Q: The target is a nucleotidyltransferase family protein from Faecalicoccus pleomorphus: MHKNQLTKEQAILCKMISNVLFQTNFDKNQFIDFDKVYECAKKQAVITPAFLNSNEYQIDDLLKNTIFSSLISQADLTARNYSYHAYLHSIMKKHHVEYCVLKGVASAHYYPQPMIRQMGDVDFVIKSEDSNRVETILKKEGFHRLDQNHCCHKVYIKEDMYFEMHFDFPGLPDQKQESTVRDVLSNFFNETQEIKEDGFTYVVPSDFYHGLVMLMHTQKH

The starting design is a 94-residue minibinder: DDDDDDDFFLSLLFLFHLHSYEQLVAFFKKLAKKAGDKGKEQIKKFAEVAEIFAEDDDDDDDDDDDDEFLSDSHIVLAVFLRKNFPEFFEFFFN

Here is the predicted structure of the unmutated complex.
Amino acid sequence: MHKNQLTKEQAILCKMISNVLFQTNFDKNQFIDFDKVYECAKKQAVITPAFLNSNEYQIDDLLKNTIFSSLISQADLTARNYSYHAYLHSIMKKHHVEYCVLKGVASAHYYPQPMIRQMGDVDFVIKSEDSNRVETILKKEGFHRLDQNHCCHKVYIKEDMYFEMHFDFPGLPDQKQESTVRDVLSNFFNETQEIKEDGFTYVVPSDFYHGLVMLMHTQKH
Amino acid sequence: DDDDDDDFFLSLLFLFHLHSYEQLVAFFKKLAKKAGDKGKEQIKKFAEVAEIFAEDDDDDDDDDDDDEFLSDSHIVLAVFLRKNFPEFFEFFFN
């Protein structure tokens, strides 16, 4: 409780994002230290959704240039990220691998404009029994494995994009509670959906399972 | 009045950063009463998962909570909840 209050700049950041996502009111008449808000957004990796409408704010020219550079860099990453998701789909379809994107373009669908999501790696999940078969397929397609042994995922690079292949669900609880969460997730692969956007195709979770995975991810802290 | 408590996104973030998971579970149970049959079952599964993670031992370290107060997961979850469980919005204003 006592540590759960947001700082002034954190609250302003949340209201800026809420204004972009949900068109809620944002009081532009208050004094705002945009340098502190920008650093806060940078730390949370939410510069793009926070500052997409920065033209509407009174921000000095130096910071405006920094924000603009950040937005351009993120737009480039997003465009390449979409292409790599489509490429992954083509490989999985060709080899009849059952897979599902985690986050990435699947999460971007929930943003009012998918392009405002700050993209990172290509994260996807496969059935655990397919892990070695899919690794063989990816290596033949020119992917290079980067990580050593991990119990739940393997990390690859292709050209300039990192791919994280989960062969088990991330964020599962330890010990006695693991089986309960696995029972909740038991229909995950039965309820995936194929999305087609602008000639790109990818497989994403159902709305329910996507929300559940996001809930599990927020509960890590 | 300068601090708008009506903001759905901000209110949701306060819930996720409360260490009282009993409040989060109570919110999901209240939403289940307002949801249709499919939504009720899904909310119950959410509450079950939330209860499991309430047993997390991160309460041993209070100082880390400020580092990740907001992430892509929070943004997506907020949009997901508003889109799929509009009763969640009413919960904060009743």
């Amino acid at each position: 409780m006592h540590k759960n209050q947001l700082t002034k700049e954190q609250a302003i950041l949340c209201k800026m994002i809420s204004n972009v996502l949900f068109q809620t009111n944002f009081d532009k008449n208050q004094f705002i230290d945009f340098d502190k808000v920008y650093e806060c957004a940078k730390k949370q990796a939410v510069i793009t959704p926070a500052f997409l409408n920065s033209n509407e704010y009174q921000i000095d020219d130096l910071l405006k240039n920094t924000i603009f550079s950040s937005l351009i860099s993120q737009a480039d990453l997003t465009a390449r990220n979409y292409s790599y998701h489509a490429y992954l789909h083509s490989i999985m379809k060709k080899h009849h691998v059952e897979y599902c994107v985690l986050k990435g373009v699947a999460s971007a669908h929930y943003y009012p404009q998918p392009m405002i999501r700050q993209m990172g790696d290509v994260d996807f999940v496969i059935k655990s029994e397919d892990s070695n078969r899919v690794e063989t397929i990816l290596k033949k397609e020119g992917f290079h494995r980067l990580d050593q042994n991990h119990c739940c995922h393997k990390v690859y690079i292709k050209e300039d994009m990192y791919f994280e292949m989960h062969f088990d669900f991330p964020g599962l609880p330890d010990q006695k509670q693991e089986s309960t969460v696995r029972d909740v997730l038991s229909n995950f692969f039965n309820e995936t959906q194929e999305i087609k956007e602008d000639g790109f195709t990818y497989v994403v979770p159902s709305d329910f399972y996507h929300g559940l995975v996001m809930l599990m991810h927020t509960q890590k802290h | 009045d300068d601090d708008d408590d009506d903001d759905f996104f901000l209110s949701l973030l306060f819930l996720f950063h409360l260490h009282s998971y009993e409040q989060l579970v109570a919110f999901f149970k209240k939403l289940a009463k307002k949801a249709g049959d499919k939504g009720k079952e899904q909310i119950k599964k959410f509450a079950e998962v939330a209860e499991i993670f309430a047993e997390d031992d991160d309460d041993d370290d209070d100082d880390d909570d400020d580092d990740e107060f907001l992430s892509d997961s929070h943004i997506v979850l907020a949009v997901f909840l508003r889109k799929n469980f509009p009763e969640f919005f009413e919960f904060f204003f009743n």

How does it sit on the target?

A: All structures and binding effects here are computed, not measured. Binder Phe9, Leu10 and Leu13 gather around target Cys14, while binder Phe46, Val49 and Phe53 lie along the target helix spanning Phe208 to Gln219. A binder loop makes backbone hydrogen bonds to target Gln44, and the following helix reaches target Phe22, Tyr110, Tyr111 and Met214.

Q: What does F16Y+H74L do?

A: It is predicted to diminish binding. Binder Phe16 and His74 originally meet target Leu215 and Thr218, respectively. With a hydroxyl added to one and the other's polar ring removed, the mutant cannot be placed reliably, and neither edit can be singled out.

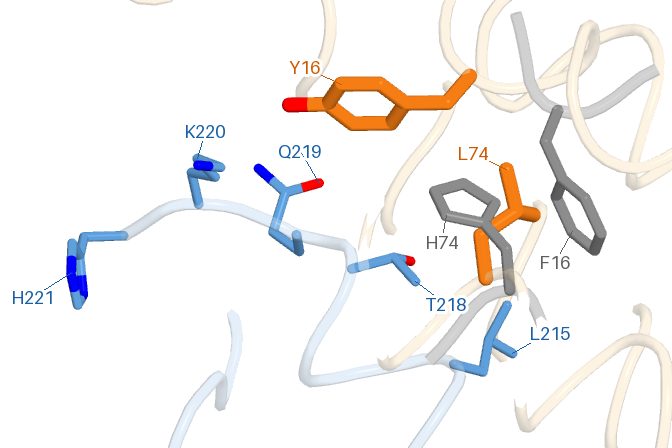
F16Y+H74L near target Leu215 and Thr218, with old side chains gray, new ones orange and target residues blue. Dashes in these pictures mark polar contacts in a single prediction; a bond that most other predictions lack is treated as absent in the text.

Q: And D72E+R82H?

A: Predicted binding is essentially unchanged, so the starting design stays. Binder Glu72 keeps the salt bridge to target Arg117 but loses the hydrogen bond to target Tyr111. Binder His82 rests on target Phe22, as the arginine does. Preserving the charge pair and packing may be enough.

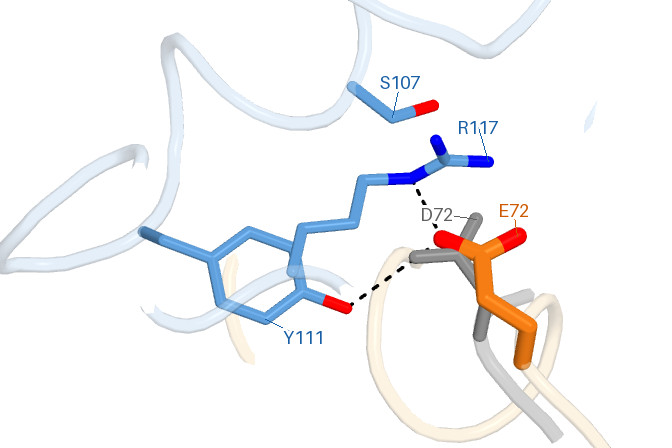
D72E beside target Tyr111 and Arg117.

Q: How does L24R fare?

A: It is predicted to boost binding greatly and becomes the running best. Neither side chain at this helical position touches the target steadily, so the effect may be indirect. Elsewhere, binder Gln42 gains a hydrogen bond to target Glu191, and binder Leu18 and Ala50 gain contact with target Gln5 and Leu215, respectively.

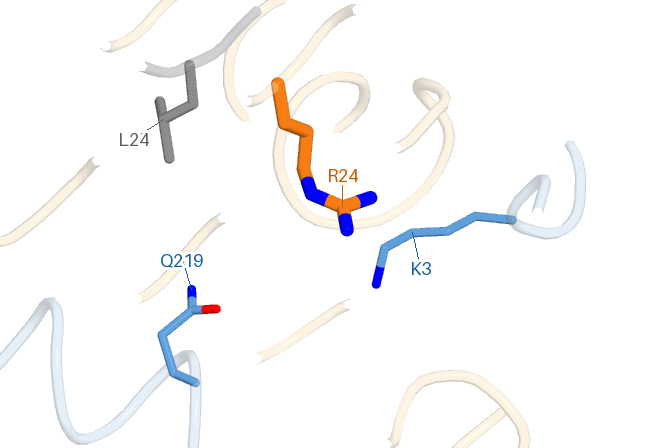
L24R with target Lys3 and Gln219.

Q: With Arg24 carried forward, what about D67P+I75L?

A: It underperforms badly in silico. In the binder loop, Asp67 offers a salt bridge to target Lys43 and a backbone hydrogen bond to target Gln44. Proline, lacking both charge and an amide hydrogen, makes neither. Binder Leu75 keeps isoleucine's partners, which suggests the loop edit as the cause without isolating it.

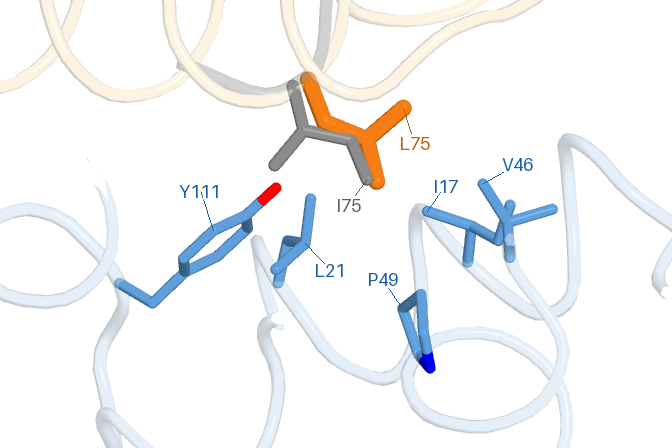
I75L among target Ile17, Leu21, Pro49 and Tyr111.

Q: What happens with S73D?

A: It is predicted to impair binding severely. Like serine, binder Asp73 hydrogen-bonds to target His217, and it also presses against target Met214 and Thr218. Binder Phe9, Leu13 and Gln42 lose contacts, so the local gain may unsettle the wider fit in this design.

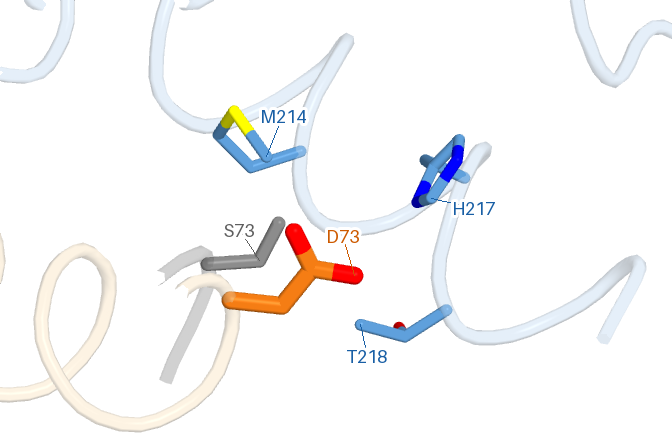
S73D beside target Met214, His217 and Thr218.

Q: And L13N+D67T?

A: This mutant falls far below the running best in silico. Binder Leu13 covers target Cys14, whereas the polar asparagine only grazes target Asn4. Binder Thr67 gives up aspartate's bonds to target Lys43 and Gln44. Either loss could matter.

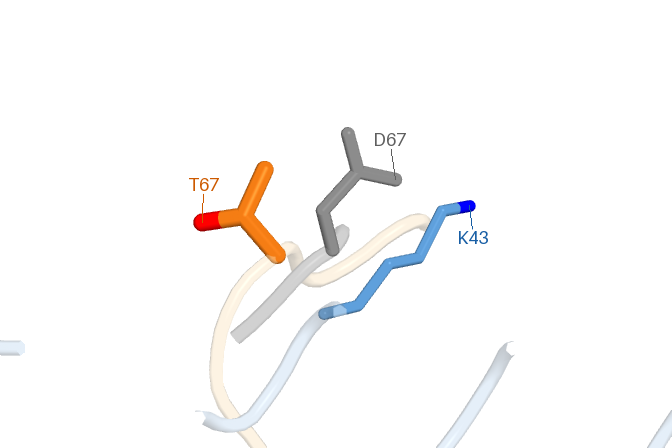
D67T near target Lys43.

Q: What does K45F do?

A: It is predicted to diminish binding sharply. Binder Lys45 only brushes target Val184 and Phe208, and phenylalanine settles against both. That looks like a good hydrophobic match, but binder Val49 loses target Val184 and binder Gln42 loses target Glu191, so the ring may displace its neighbors.

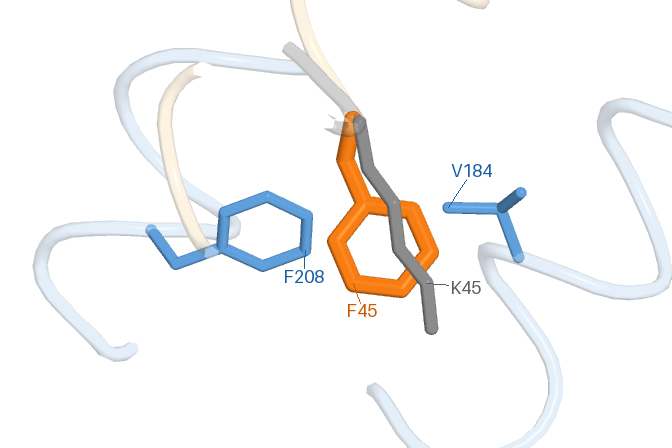
K45F beside target Val184 and Phe208.

Q: How about Q42E+F46Q?

A: It strongly underperforms in silico, with no dependable bound structure. Binder Phe46 normally nestles among target Phe208, Gly211, Leu212 and Leu215, a greasy surface probably ill suited to glutamine. Binder Glu42 may also repel target Glu191, the former hydrogen-bond partner at that position.

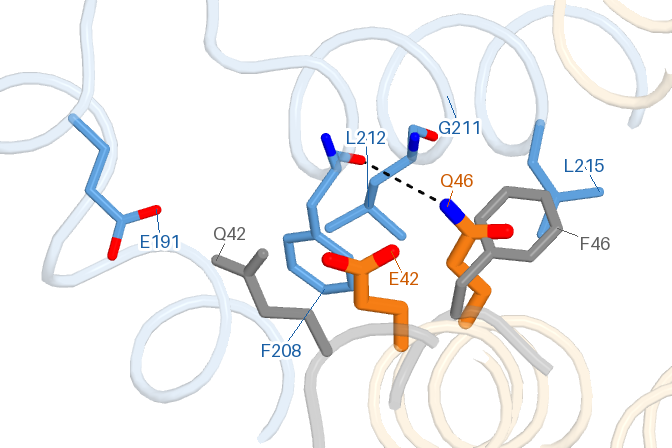
Q42E+F46Q with target Glu191, Phe208, Leu212 and Leu215.

Q: What comes of F9W+D62N?

A: The pair is predicted to impair binding greatly, and the binder's placement becomes uncertain. Binder Phe9 fits against target Cys14, Ile17, Ser18 and Leu21, where tryptophan may be too large. Binder Asp62 hardly reaches target Met1, though its edit could still contribute.

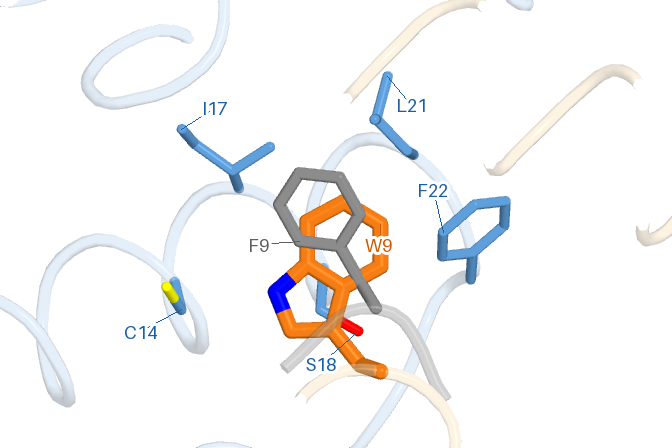
F9W among target Cys14, Ile17, Ser18 and Leu21.

Q: And A50R?

A: It underperforms in silico. Binder Ala50 sits against target Leu215, and arginine keeps that contact while adding a hydrogen bond to target Gln219. Binder Phe14, Leu18 and Gln42 lose contacts, perhaps because accommodating the long side chain shifts the binder.

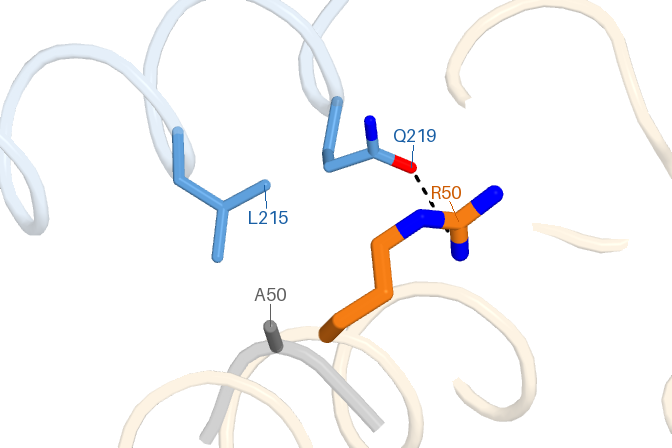
A50R beside target Leu215 and Gln219.

Q: What about D7Q?

A: It is predicted to diminish binding substantially. Binder Asp7, in a loop, hydrogen-bonds to target Ser18 and Thr24, while glutamine finds no lasting partner. Binder Asp5 and Asp6 pick up contacts with target Thr24, but apparently cannot replace a short carboxylate that reaches both hydroxyl-bearing residues.

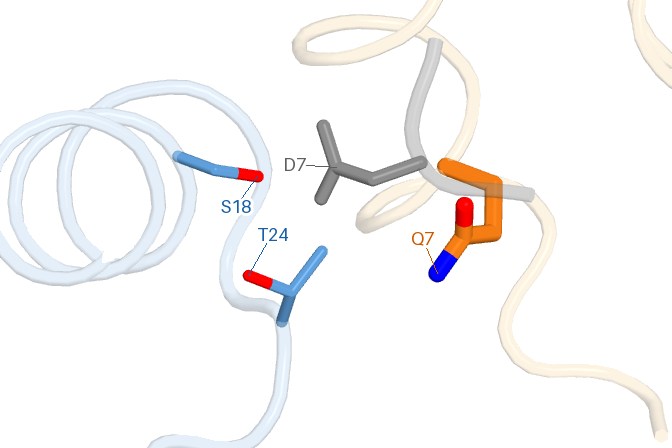
D7Q near target Ser18 and Thr24.

Q: How does V49E+V76W fare?

A: It underperforms heavily in silico and has no trustworthy pose. Binder Val49 touches target Val181, Val184 and Leu212, and binder Val76 touches target Ser107, Tyr110 and Met214. A buried charge at the first site or excess bulk at the second could explain it.

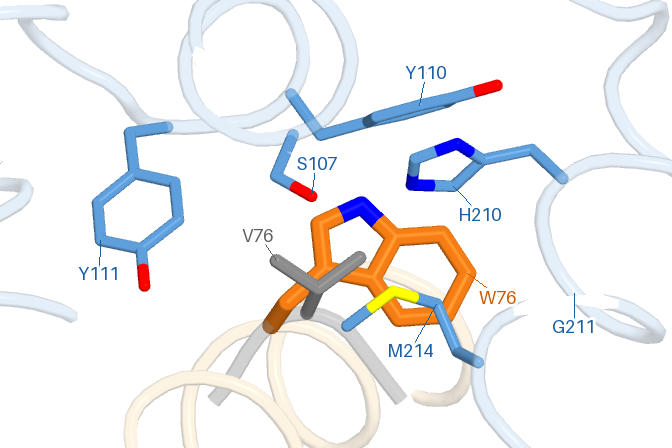
V76W among target Ser107, Tyr110 and Met214.

Q: And F16W+L18Q?

A: These edits are predicted to impair binding markedly. Binder Trp16 engages target Leu215 and Thr218 more fully than phenylalanine, hydrogen-bonding to the latter. But where binder Leu18 spans target Lys3 through Leu6, glutamine retains only Asn4. Binder Ala50 also loses target Leu215, possibly through crowding by the larger ring.

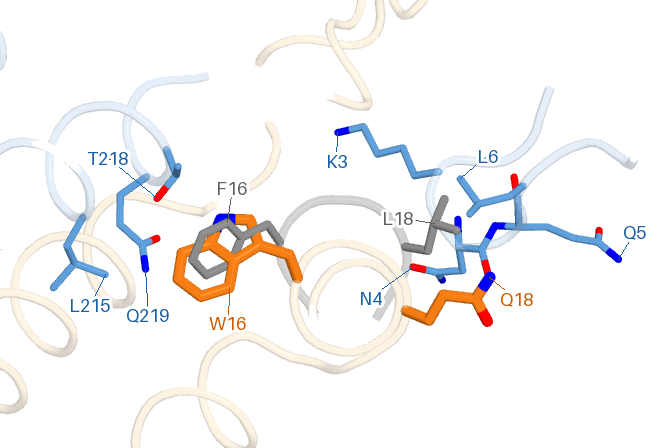
F16W+L18Q with target Asn4, Leu6, Leu215 and Thr218.

Q: What does L77Y+F80M do?

A: It is predicted to diminish binding steeply, leaving the complex poorly defined. Binder Leu77 lies against target Met214, Leu215 and Thr218, and binder Phe80 against target Asp207, Phe208 and Gly211. Tyrosine may overfill the first site, and flexible methionine may be a poor substitute for a flat ring.

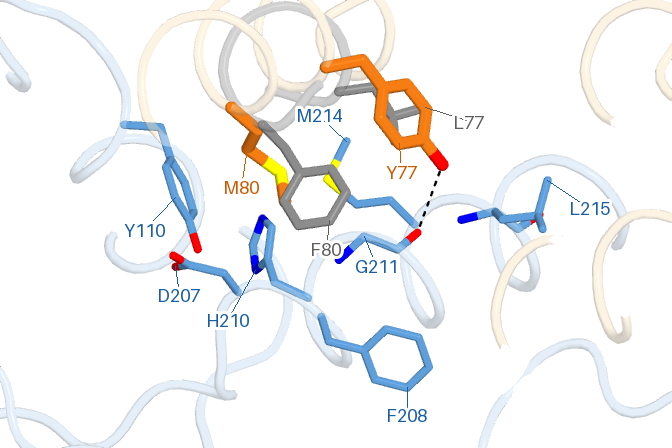
L77Y+F80M along target Phe208, Gly211, Met214 and Leu215.

Q: How about L18H+L70V?

A: It outperforms in silico and becomes the running best. Binder Val70 keeps the loop's backbone hydrogen bond to target Gln44 and trades contact with target Leu13 for Cys14, Ile17 and Gln44. Binder His18 holds only target Lys3 of leucine's former partners. The compact valine may seat the loop better, but the edits' contributions cannot be separated.

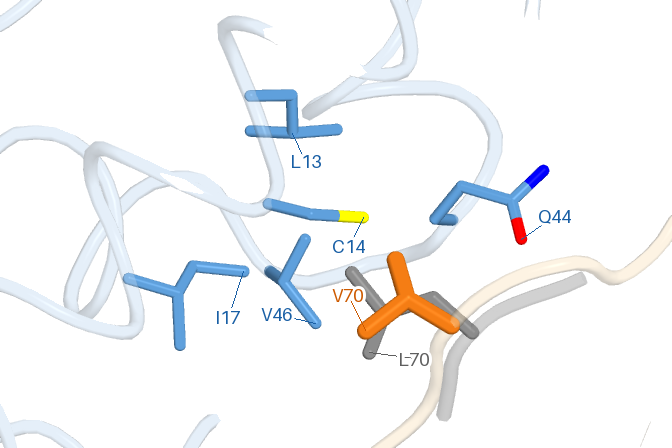
L70V among target Leu13, Cys14, Ile17 and Gln44.

Q: On that design, what does D56E+S73D do?

A: It is predicted to improve binding, and both edits join the running best. Binder Asp56 has no stable partner, but the longer glutamate reaches target Pro173, forms a salt bridge with target Lys220 and hydrogen-bonds to the backbone of target Asp174, despite their like charges. Binder Asp73 keeps serine's bond to target His217, adds one to target Thr218 and touches target Met214. Since S73D alone underperforms in the earlier design, its effect may depend on its surroundings, or Glu56 may outweigh its cost.

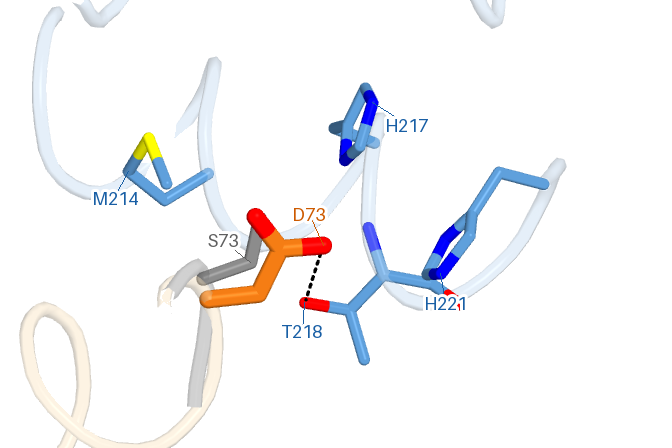
S73D with target Met214, His217, Thr218 and His221.

Q: And A50Y?

A: It underperforms by a wide margin in silico. Binder Tyr50 touches target Leu215 just as alanine does, and binder Lys45 gains target Val184, so the contacts do not explain the result. Together with A50R, it suggests that this position prefers a small residue.

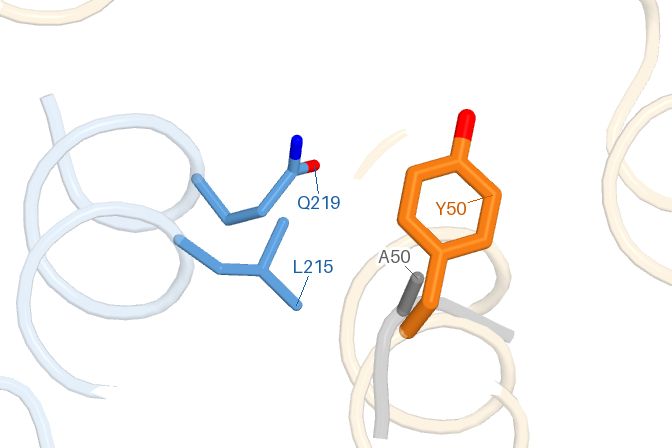
A50Y beside target Leu215 and Gln219.

Q: Which design is best overall?

A: The one carrying L18H+L24R+D56E+L70V+S73D, which has a confidently modelled interface and far outperforms the start in silico: DDDDDDDFFLSLLFLFHHHSYEQRVAFFKKLAKKAGDKGKEQIKKFAEVAEIFAEEDDDDDDDDDDDEFVSDDHIVLAVFLRKNFPEFFEFFFN

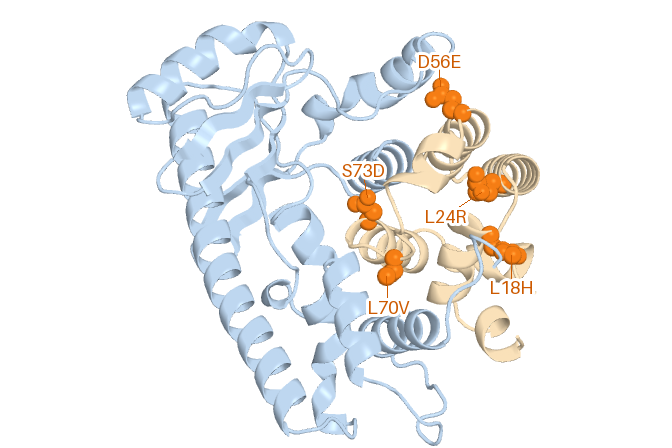
The final complex, with the target pale blue, the binder pale orange and side chains that differ from the start as orange spheres.

Q: What does this target want from a binder?

A: The predictions favor closely fitted hydrophobic side chains: binder Phe9 and Val70 against target Cys14 and Ile17, binder Phe46, Val49 and a small Ala50 around target Leu215, and binder Val76, Leu77 and Phe80 across target Tyr110, Phe208 and Met214. Several of these preferences rest on paired edits.

Around that core, they favor acidic residues that reach polar partners: binder Asp7 for target Ser18 and Thr24, Asp or Glu at binder position 72 for target Arg117, and, as a pair, binder Glu56 and Asp73 for target Lys220 and His217. They also favor keeping the loop's backbone bonds to target Gln44, and arginine over leucine at binder position 24, despite its lack of steady contact.

They argue against extra bulk at binder positions 45 and 50, and probably against oversized rings or polar replacements in the hydrophobic patches. A new local contact often comes with losses elsewhere and weaker predicted binding.